An exposed β-sheet poses a mixed chemical problem for a binder. Its edge offers backbone hydrogen bonds, its aromatic rings offer nonpolar surface, and its charged side chains are already comfortable in water, so anything that covers them must repay the cost of drying them. Here such a surface belongs to a bacterial pyrimidine/purine nucleoside phosphorylase.

Target sequence: MSEPTSTYANVTLDPRANVYFDGKCVSHNFHLADGTRKSAGVILPATLNFGTVAPEVMELHSGACRVRLAGGEDWTSYGAGDSFSVPGDSSFDIEVTEAVSYVCHYG

The starting design, an 80-residue minibinder: SFSSNEIRKVLRLVAKKSVKAISKELGMDLTMESYPAAEISPGKYEIALMVETEDGEFGTFVVDVELDKEKVEKLLKELQ

Computed backbone of the complex, before any changes:
């Protein structure tokens, strides 16, 4: 299988992790050279709700989950190489069955 | 019982109120970036408030909230 192609060179990584939900979620913020902020993280098997302020794109690099956007009833399965978009001022439910690695794009 | 959409609206309101309260306590302008939430036991939620300061620093504040029937009804009424 091919590896995900998303790699980040010459970034400013904040080494302080955000850790929440009893360790089920861990993330780090990083900035591109132009100042763009992103986060990279892991979600362990769990069912969570994520609320958004700015629009987000969740780019998945490993694992397995399914996602249901606010306002809908349908669950969509995602894994490595997939991404999904969430509107600003919204939310999504995520059911992780195999630990997910992701990059979150804001704005 | 309450729908998932009603609970999502209540969680957003609690998150916004919490960031405002922390902002006031610290004397800092905080912008909420996201607010992941999980039900850690029946009716009890943990919300991770991910915020940015005007200086571009990021932080996470964790708040716990119990959302019993009366609290949910009160908060939904505030949204109307």
């Amino acid at each position: 299988m091919s590896e995900p192609t998303s790699t980040y060179a010459n970034v400013t990584l904040d080494p302080r992790a955000n850790v929440y939900f009893d360790g089920k979620c861990v993330s780090h913020n990083f900035h591109l050279a132009d100042g763009t902020r992103k986060s990279a993280g892991v979600i362990l098997p769990a069912t969570l709700n994520f609320g958004t302020v700015a629009p987000e794109v969740m780019e998945l690099h490993s694992g397995a989950c399914r996602v249901r956007l606010a306002g809908g009833e349908d669950w969509t399965s995602y894994g490595a190489g997939d991404s999904f978009s969430v509107p600003g001022d919204s939310s999504f439910d995520i059911e992780v069955t195999e630990a997910v690695s992701y990059v979150c794009h804001y704005g | 019982s309450f729908s998932s959409n009603e609970i999502r609206k209540v969680l957003r309101l609690v998150a916004k109120k919490s960031v405002k309260a922390i902002s006031k306590e610290l004397g800092m302008d905080l912008t909420m970036e996201s607010y992941p939430a999980a039900e850690i036991s029946p009716g009890k939620y943990e919300i991770a408030l991910m915020v940015e300061t005007e200086d571009g620093e990021f932080g996470t504040f964790v708040v716990d909230v119990e959302l019993d029937k009366e609290k949910v009804e009160k908060l939904l009424k505030e949204l109307q």

All structures and outcomes here are computational, judged from a predicted model of the interface with no assay behind them.

The binder's first strand pairs with the target's backbone at N49 and G51. Its sheet meets the target's Y20, F21, F50 and R37, while its first helix reaches the target's D89 and D93. Each candidate mutates the working design, the best binder so far, and is compared with it.

The first candidate carries F58Y, in the third strand, and predicted binding is essentially unchanged. Phenylalanine already rests against the target's R37, and tyrosine adds a hydrogen bond to it. That bond may only replace one with water. F58 stays.

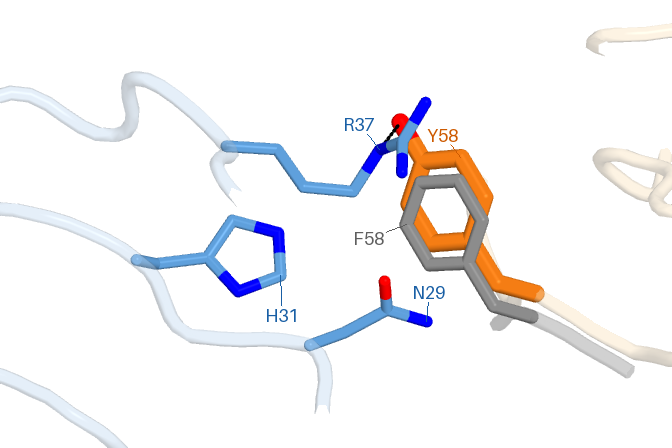
F58Y beside target N29, H31 and R37, with the old side chain gray, the new one orange and target residues blue. Only one of the repeated predictions is pictured each time, with dashes for its possible hydrogen bonds; a bond that most other predictions lack is treated as absent in the text.

A37Q and A38Y together, in the first strand, make predicted binding much weaker. A37 had paired with the backbone of target N49, and A38 had touched target F21. Now the model cannot place the binder reliably. Larger side chains may crowd the strand pairing, though neither can be blamed separately.

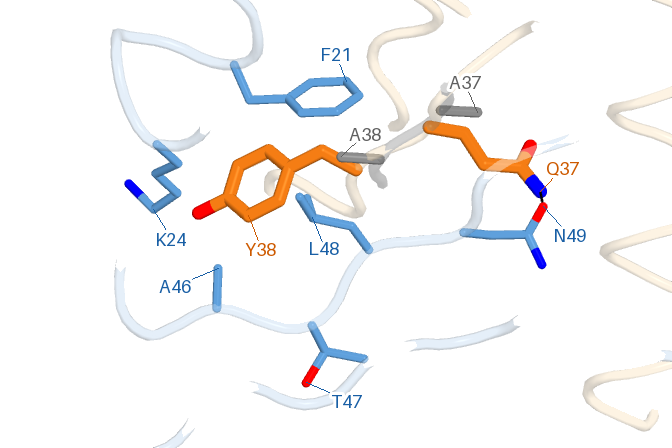
A37Q and A38Y near target F21, L48 and N49.

Combining R8K in the first helix with E46A in the second strand is expected to reduce affinity. Lysine keeps the salt bridge to target D93 but trades packing on A70 for N49. Alanine loses glutamate's hydrogen bond to the backbone of target F21 and most of its packing there. Either change could be responsible.

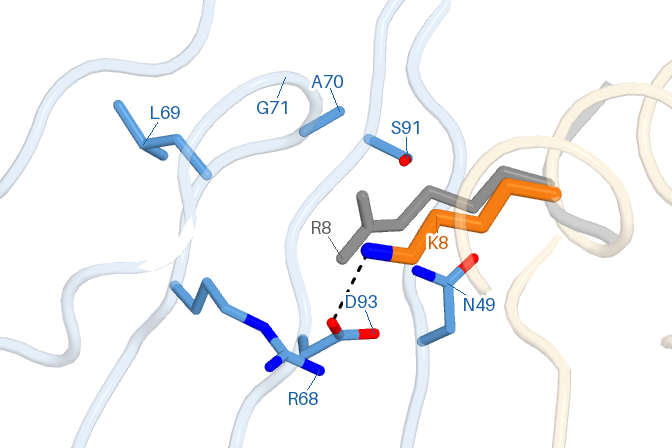
R8K among target N49, R68, A70 and D93.

With A37V in the first strand and T60V in the third, the modelled interaction gets much stronger. V37 keeps the backbone bond to target N49, while V60 gives up threonine's hydrogen bond to target N18. The binder's A48 and M50 gain packing on target F21 and N18, respectively, although its E46 loses the bond to F21. Valine favors β-strands and may help the sheet settle, but the mutations share the credit. This becomes the working design.

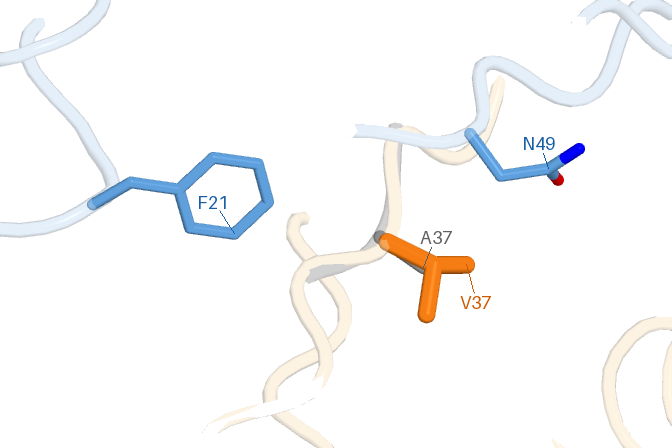
A37V next to target F21 and N49.

F58T leaves predicted binding about where it was. The ring's packing on target N29 and R37 gives way to a hydrogen bond with N29, apparently an even exchange. Phenylalanine is retained.

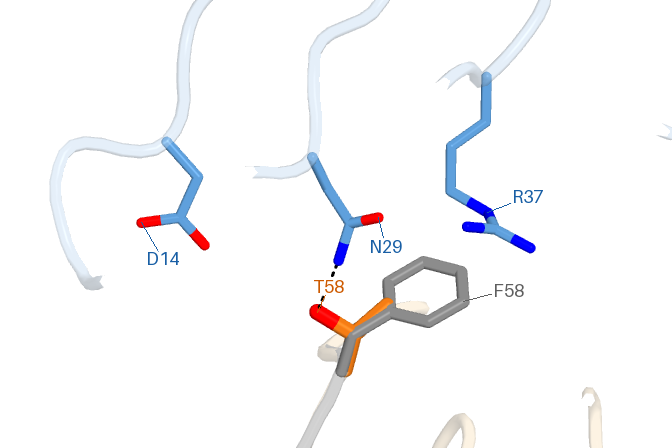
F58T with target D14, N29 and R37.

The E46R candidate ranks far lower. Glutamate lay against target F21, which arginine only grazes. Losing that fit may matter, as may reversing the charge, but the contacts alone hardly explain so large a drop.

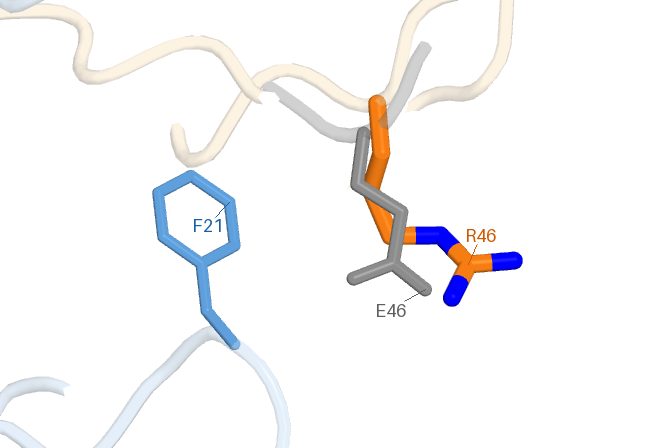
E46R beside target F21.

After V37Q, predicted binding is sharply reduced. Yet glutamine preserves the backbone bond to target N49 and adds both packing and another hydrogen bond to it. Extra contacts need not help: a flexible polar side chain may cost more to order and dry than it returns, and it lacks valine's preference for strands.

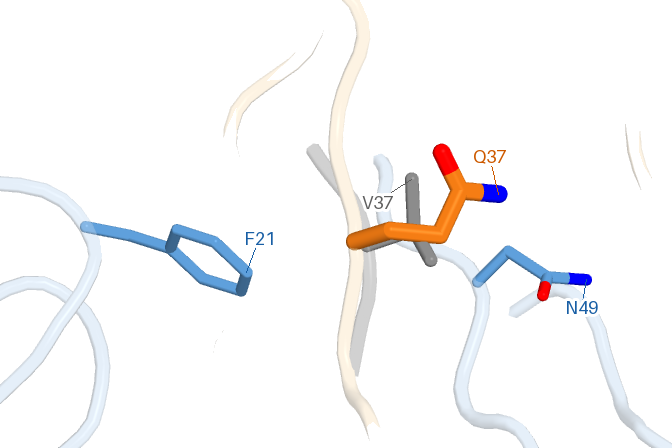
V37Q near target F21 and N49.

Next come R8A and R12F, both in the first helix, and the modelled interaction gets weaker. Alanine cannot form the salt bridge to target D93. R12 only brushed target D89, and phenylalanine finds no lasting partner. The binder's M32 also slips off target V53. The lost salt bridge is a plausible cause, though it is not isolated.

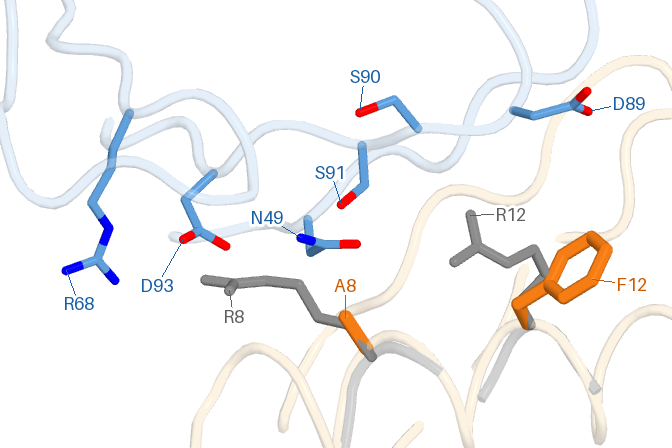
R8A and R12F facing target D89, S91 and D93.

Pairing M32R in the first strand with E57Y in the third makes predicted binding far weaker. Arginine still touches target V53, but brings a charge to a nonpolar neighbor, while tyrosine abandons the salt bridge to target R16. Either might cost something, so the working design keeps M32 and E57.

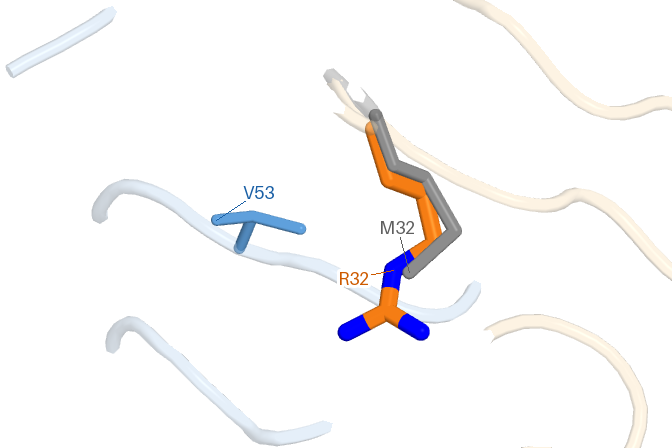
M32R against target V53.

L11Y, in the first helix, is expected to enhance affinity. Leucine made no consistent contact with the target, whereas tyrosine packs against its N49. The longer, flat side chain probably extends the interface beside the paired strands. Y11 joins the working design.

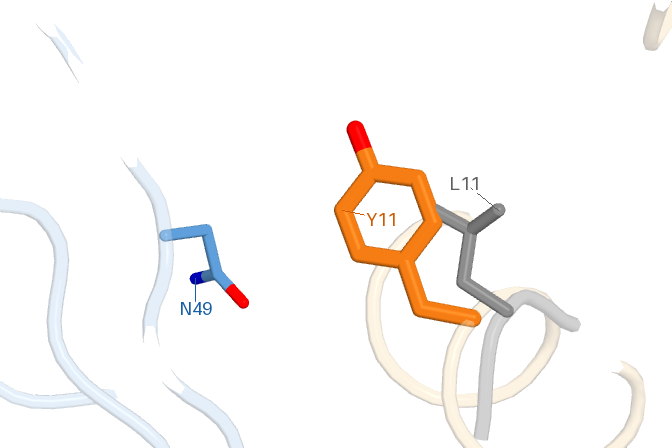
L11Y beside target N49.

With A48G, in the second strand, the candidate ranks much lower. Alanine's methyl group sat against target Y20 and F21, and glycine is left scarcely touching Y20. The binder's M50 also loses target N18, and a restored bond from its E46 to target F21 does not compensate. Glycine probably leaves a cavity and loosens the strand.

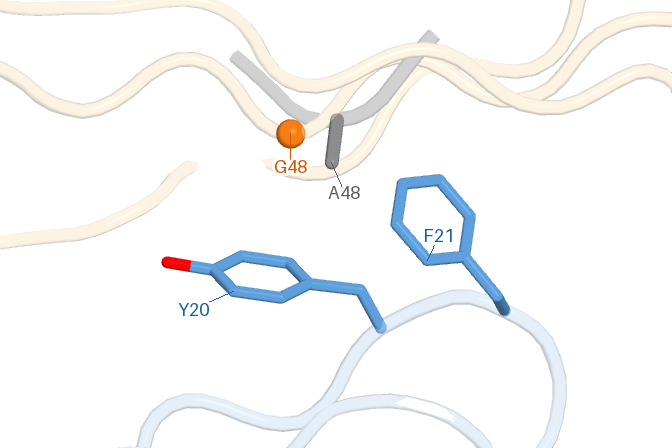
A48G next to target Y20 and F21.

E57K with V60L, both in the third strand, has no clear effect on predicted binding. Lysine drops both the attraction to target R16 and the repulsion from target D14. Leucine reaches target Y20 as well as N18, which valine now touches, but the binder's M50 loses N18. These exchanges may cancel, and neither mutation is kept.

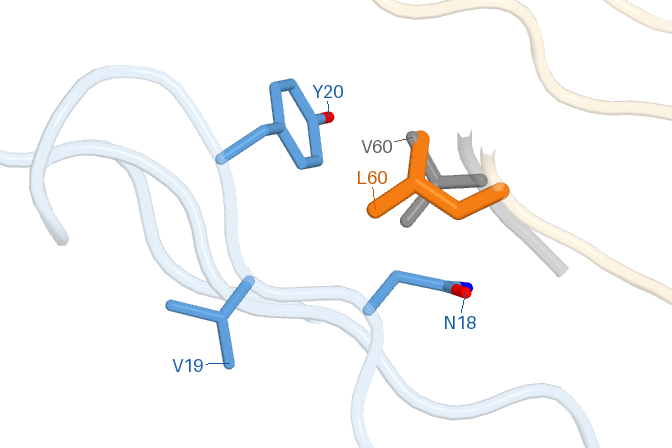
V60L with target N18, V19 and Y20.

Y35F in the first strand, together with E57T, also ranks about the same. Phenylalanine keeps the backbone bond and packing at target G51, suggesting that the hydroxyl is dispensable. Threonine sheds glutamate's mixed charge interactions. The binder's R12 gains hydrogen bonds to the backbone of target T52 and S90 without evident benefit, and the working design stands.

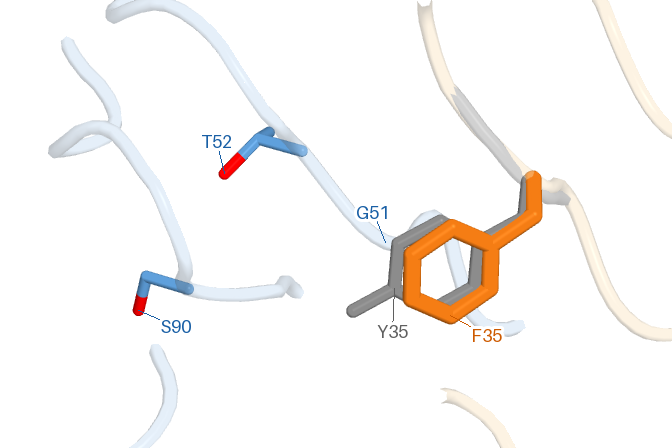
Y35F near target G51, T52 and S90.

For E33D and P36Y, both in the first strand, predicted binding holds steady. The shorter aspartate keeps the salt bridge to target R37 but loses packing on Y106. Tyrosine meets the same target rings as proline: Y20, F21 and F50. Although the helix gains hydrogen bonds, the pair offers no net advantage and is set aside.

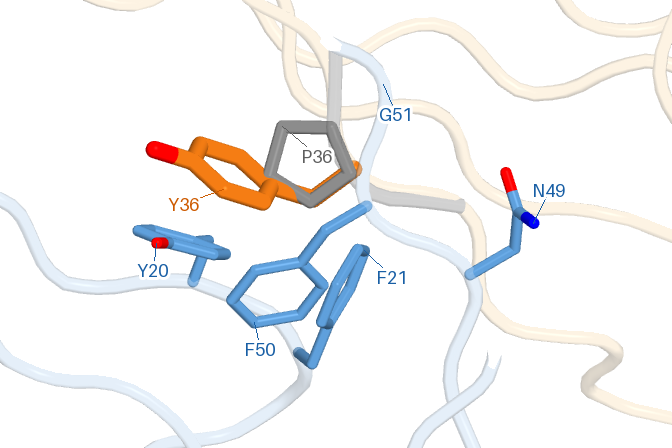
P36Y among target Y20, F21 and F50.

R8H combined with E33L is expected to reduce affinity greatly. Histidine contacts target N49 and S91 but loses the salt bridge to D93, and leucine loses the one to target R37. The binder's E52 now pairs with R37, yet nothing replaces the bridge to D93, which makes it a likely contributor.

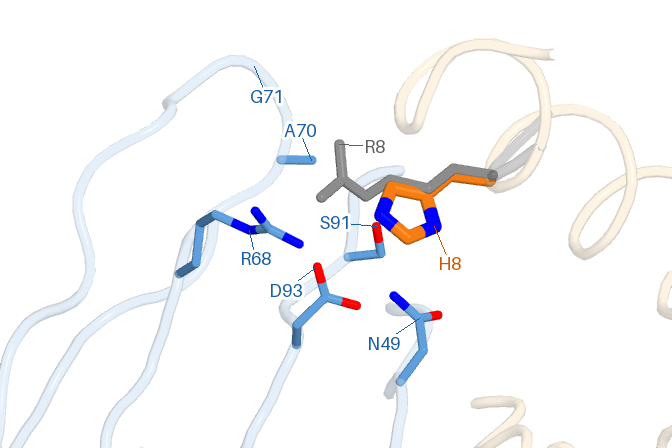
R8H with target N49, S91 and D93.

When P36I is combined with F58Y, predicted binding is improved. Isoleucine keeps proline's contacts with target Y20, F21 and F50 and also reaches L48, while tyrosine hydrogen bonds to target R37. The binder's N5 and R12 gain bonds to the target's backbone, as its M32, A48 and M50 lose some packing. F58Y was neutral on the starting design, which hints at isoleucine, a good strand former, but P36I is never tested alone. Both enter the working design.

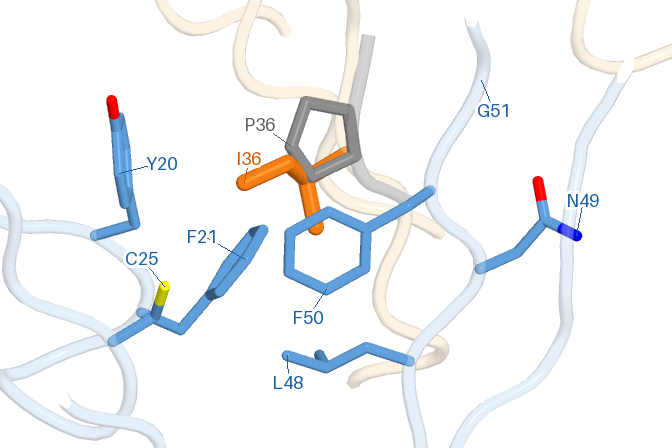
P36I among target Y20, F21, L48 and F50.

K20E in the first helix, along with E33L, leaves the modelled interaction much as it was. Binder position 20 has no stable target contact either way. Leucine removes the salt bridge to target R37 but also a repulsion from target E56, and the binder's Y58 loses its bond to R37. E33 thus seems replaceable here, adding to the suspicion that R8H drove the earlier drop. The pair is not adopted.

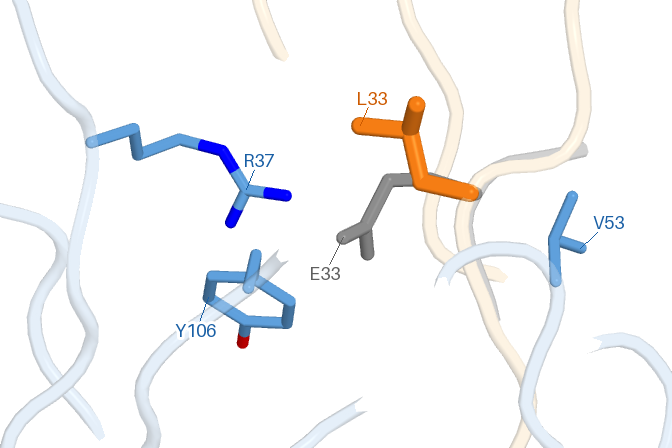
E33L near target R37, V53 and Y106.

V62I, in the third strand, ranks level with the working design. Valine stood clear of the target, and isoleucine just brushes its Y20, probably too lightly to matter. V62 remains.

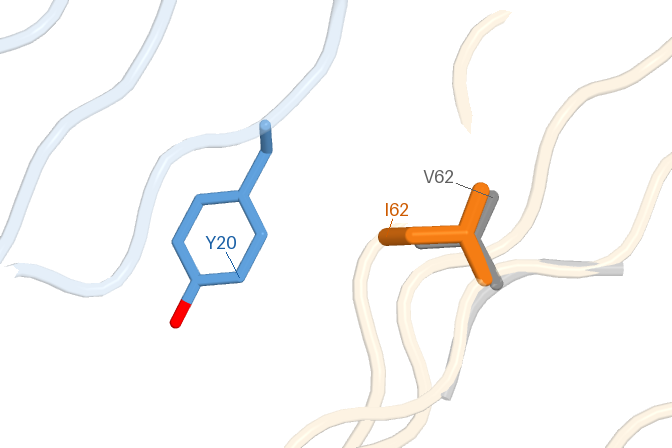
V62I beside target Y20.

With M50E, in the second strand, predicted binding is about unchanged. Packing on target Y20 becomes a hydrogen bond to it, which suits a side chain with both a ring and a hydroxyl. Methionine stays.

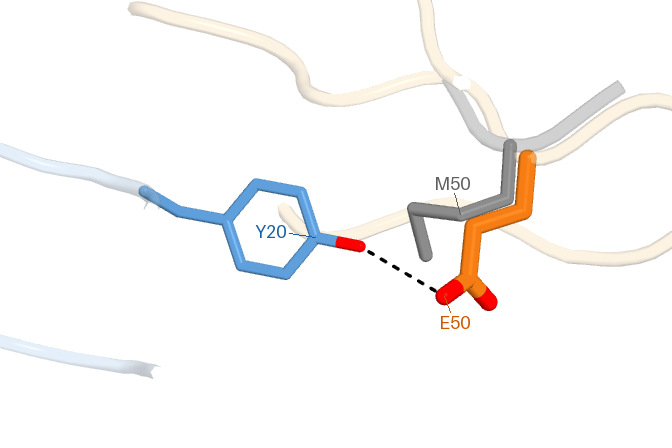
M50E against target Y20.

The best design overall carries L11Y, P36I, A37V, F58Y and T60V. Its predicted binding is much stronger than the starting design's, and its interface is modelled with confidence.

Final sequence: SFSSNEIRKVYRLVAKKSVKAISKELGMDLTMESYIVAEISPGKYEIALMVETEDGEYGVFVVDVELDKEKVEKLLKELQ

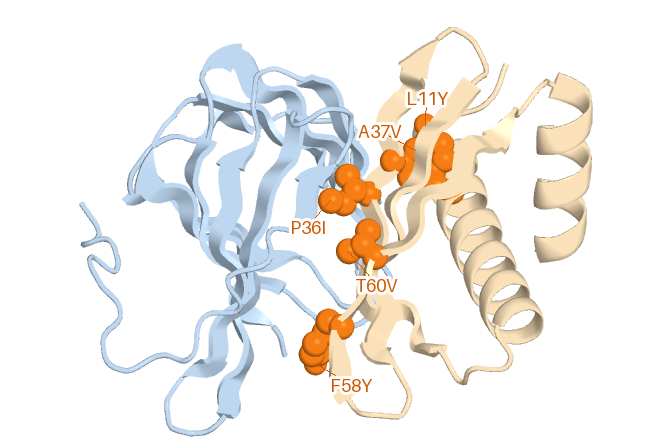
The final complex, with the target pale blue, the binder pale orange and side chains that differ from the start as orange spheres.

The predictions favor a binder whose positions 35 and 37 pair with the target's backbone at G51 and N49, with an aromatic ring at 35 and valine rather than glutamine at 37. Around the target's Y20, F21, L48 and F50, they favor close nonpolar packing: isoleucine at 36, alanine at 38 and 48, and valine or leucine at 60. Support for the choices at 36, 37 and 60 comes partly or wholly from paired mutations. On the helix, they favor tyrosine at 11 against target N49 and arginine at 8 opposite target D93, since every candidate replacing R8 ranks lower, though always with a second mutation. Glutamate suits position 46, beside target F21.

Binder positions 33, 50, 57, 58 and 62 appear more tolerant. The predictions argue against glycine at 48, arginine at 46, glutamine at 37 with or without tyrosine at 38, and M32R combined with E57Y. They also give little reason to add a hydrogen bond for its own sake.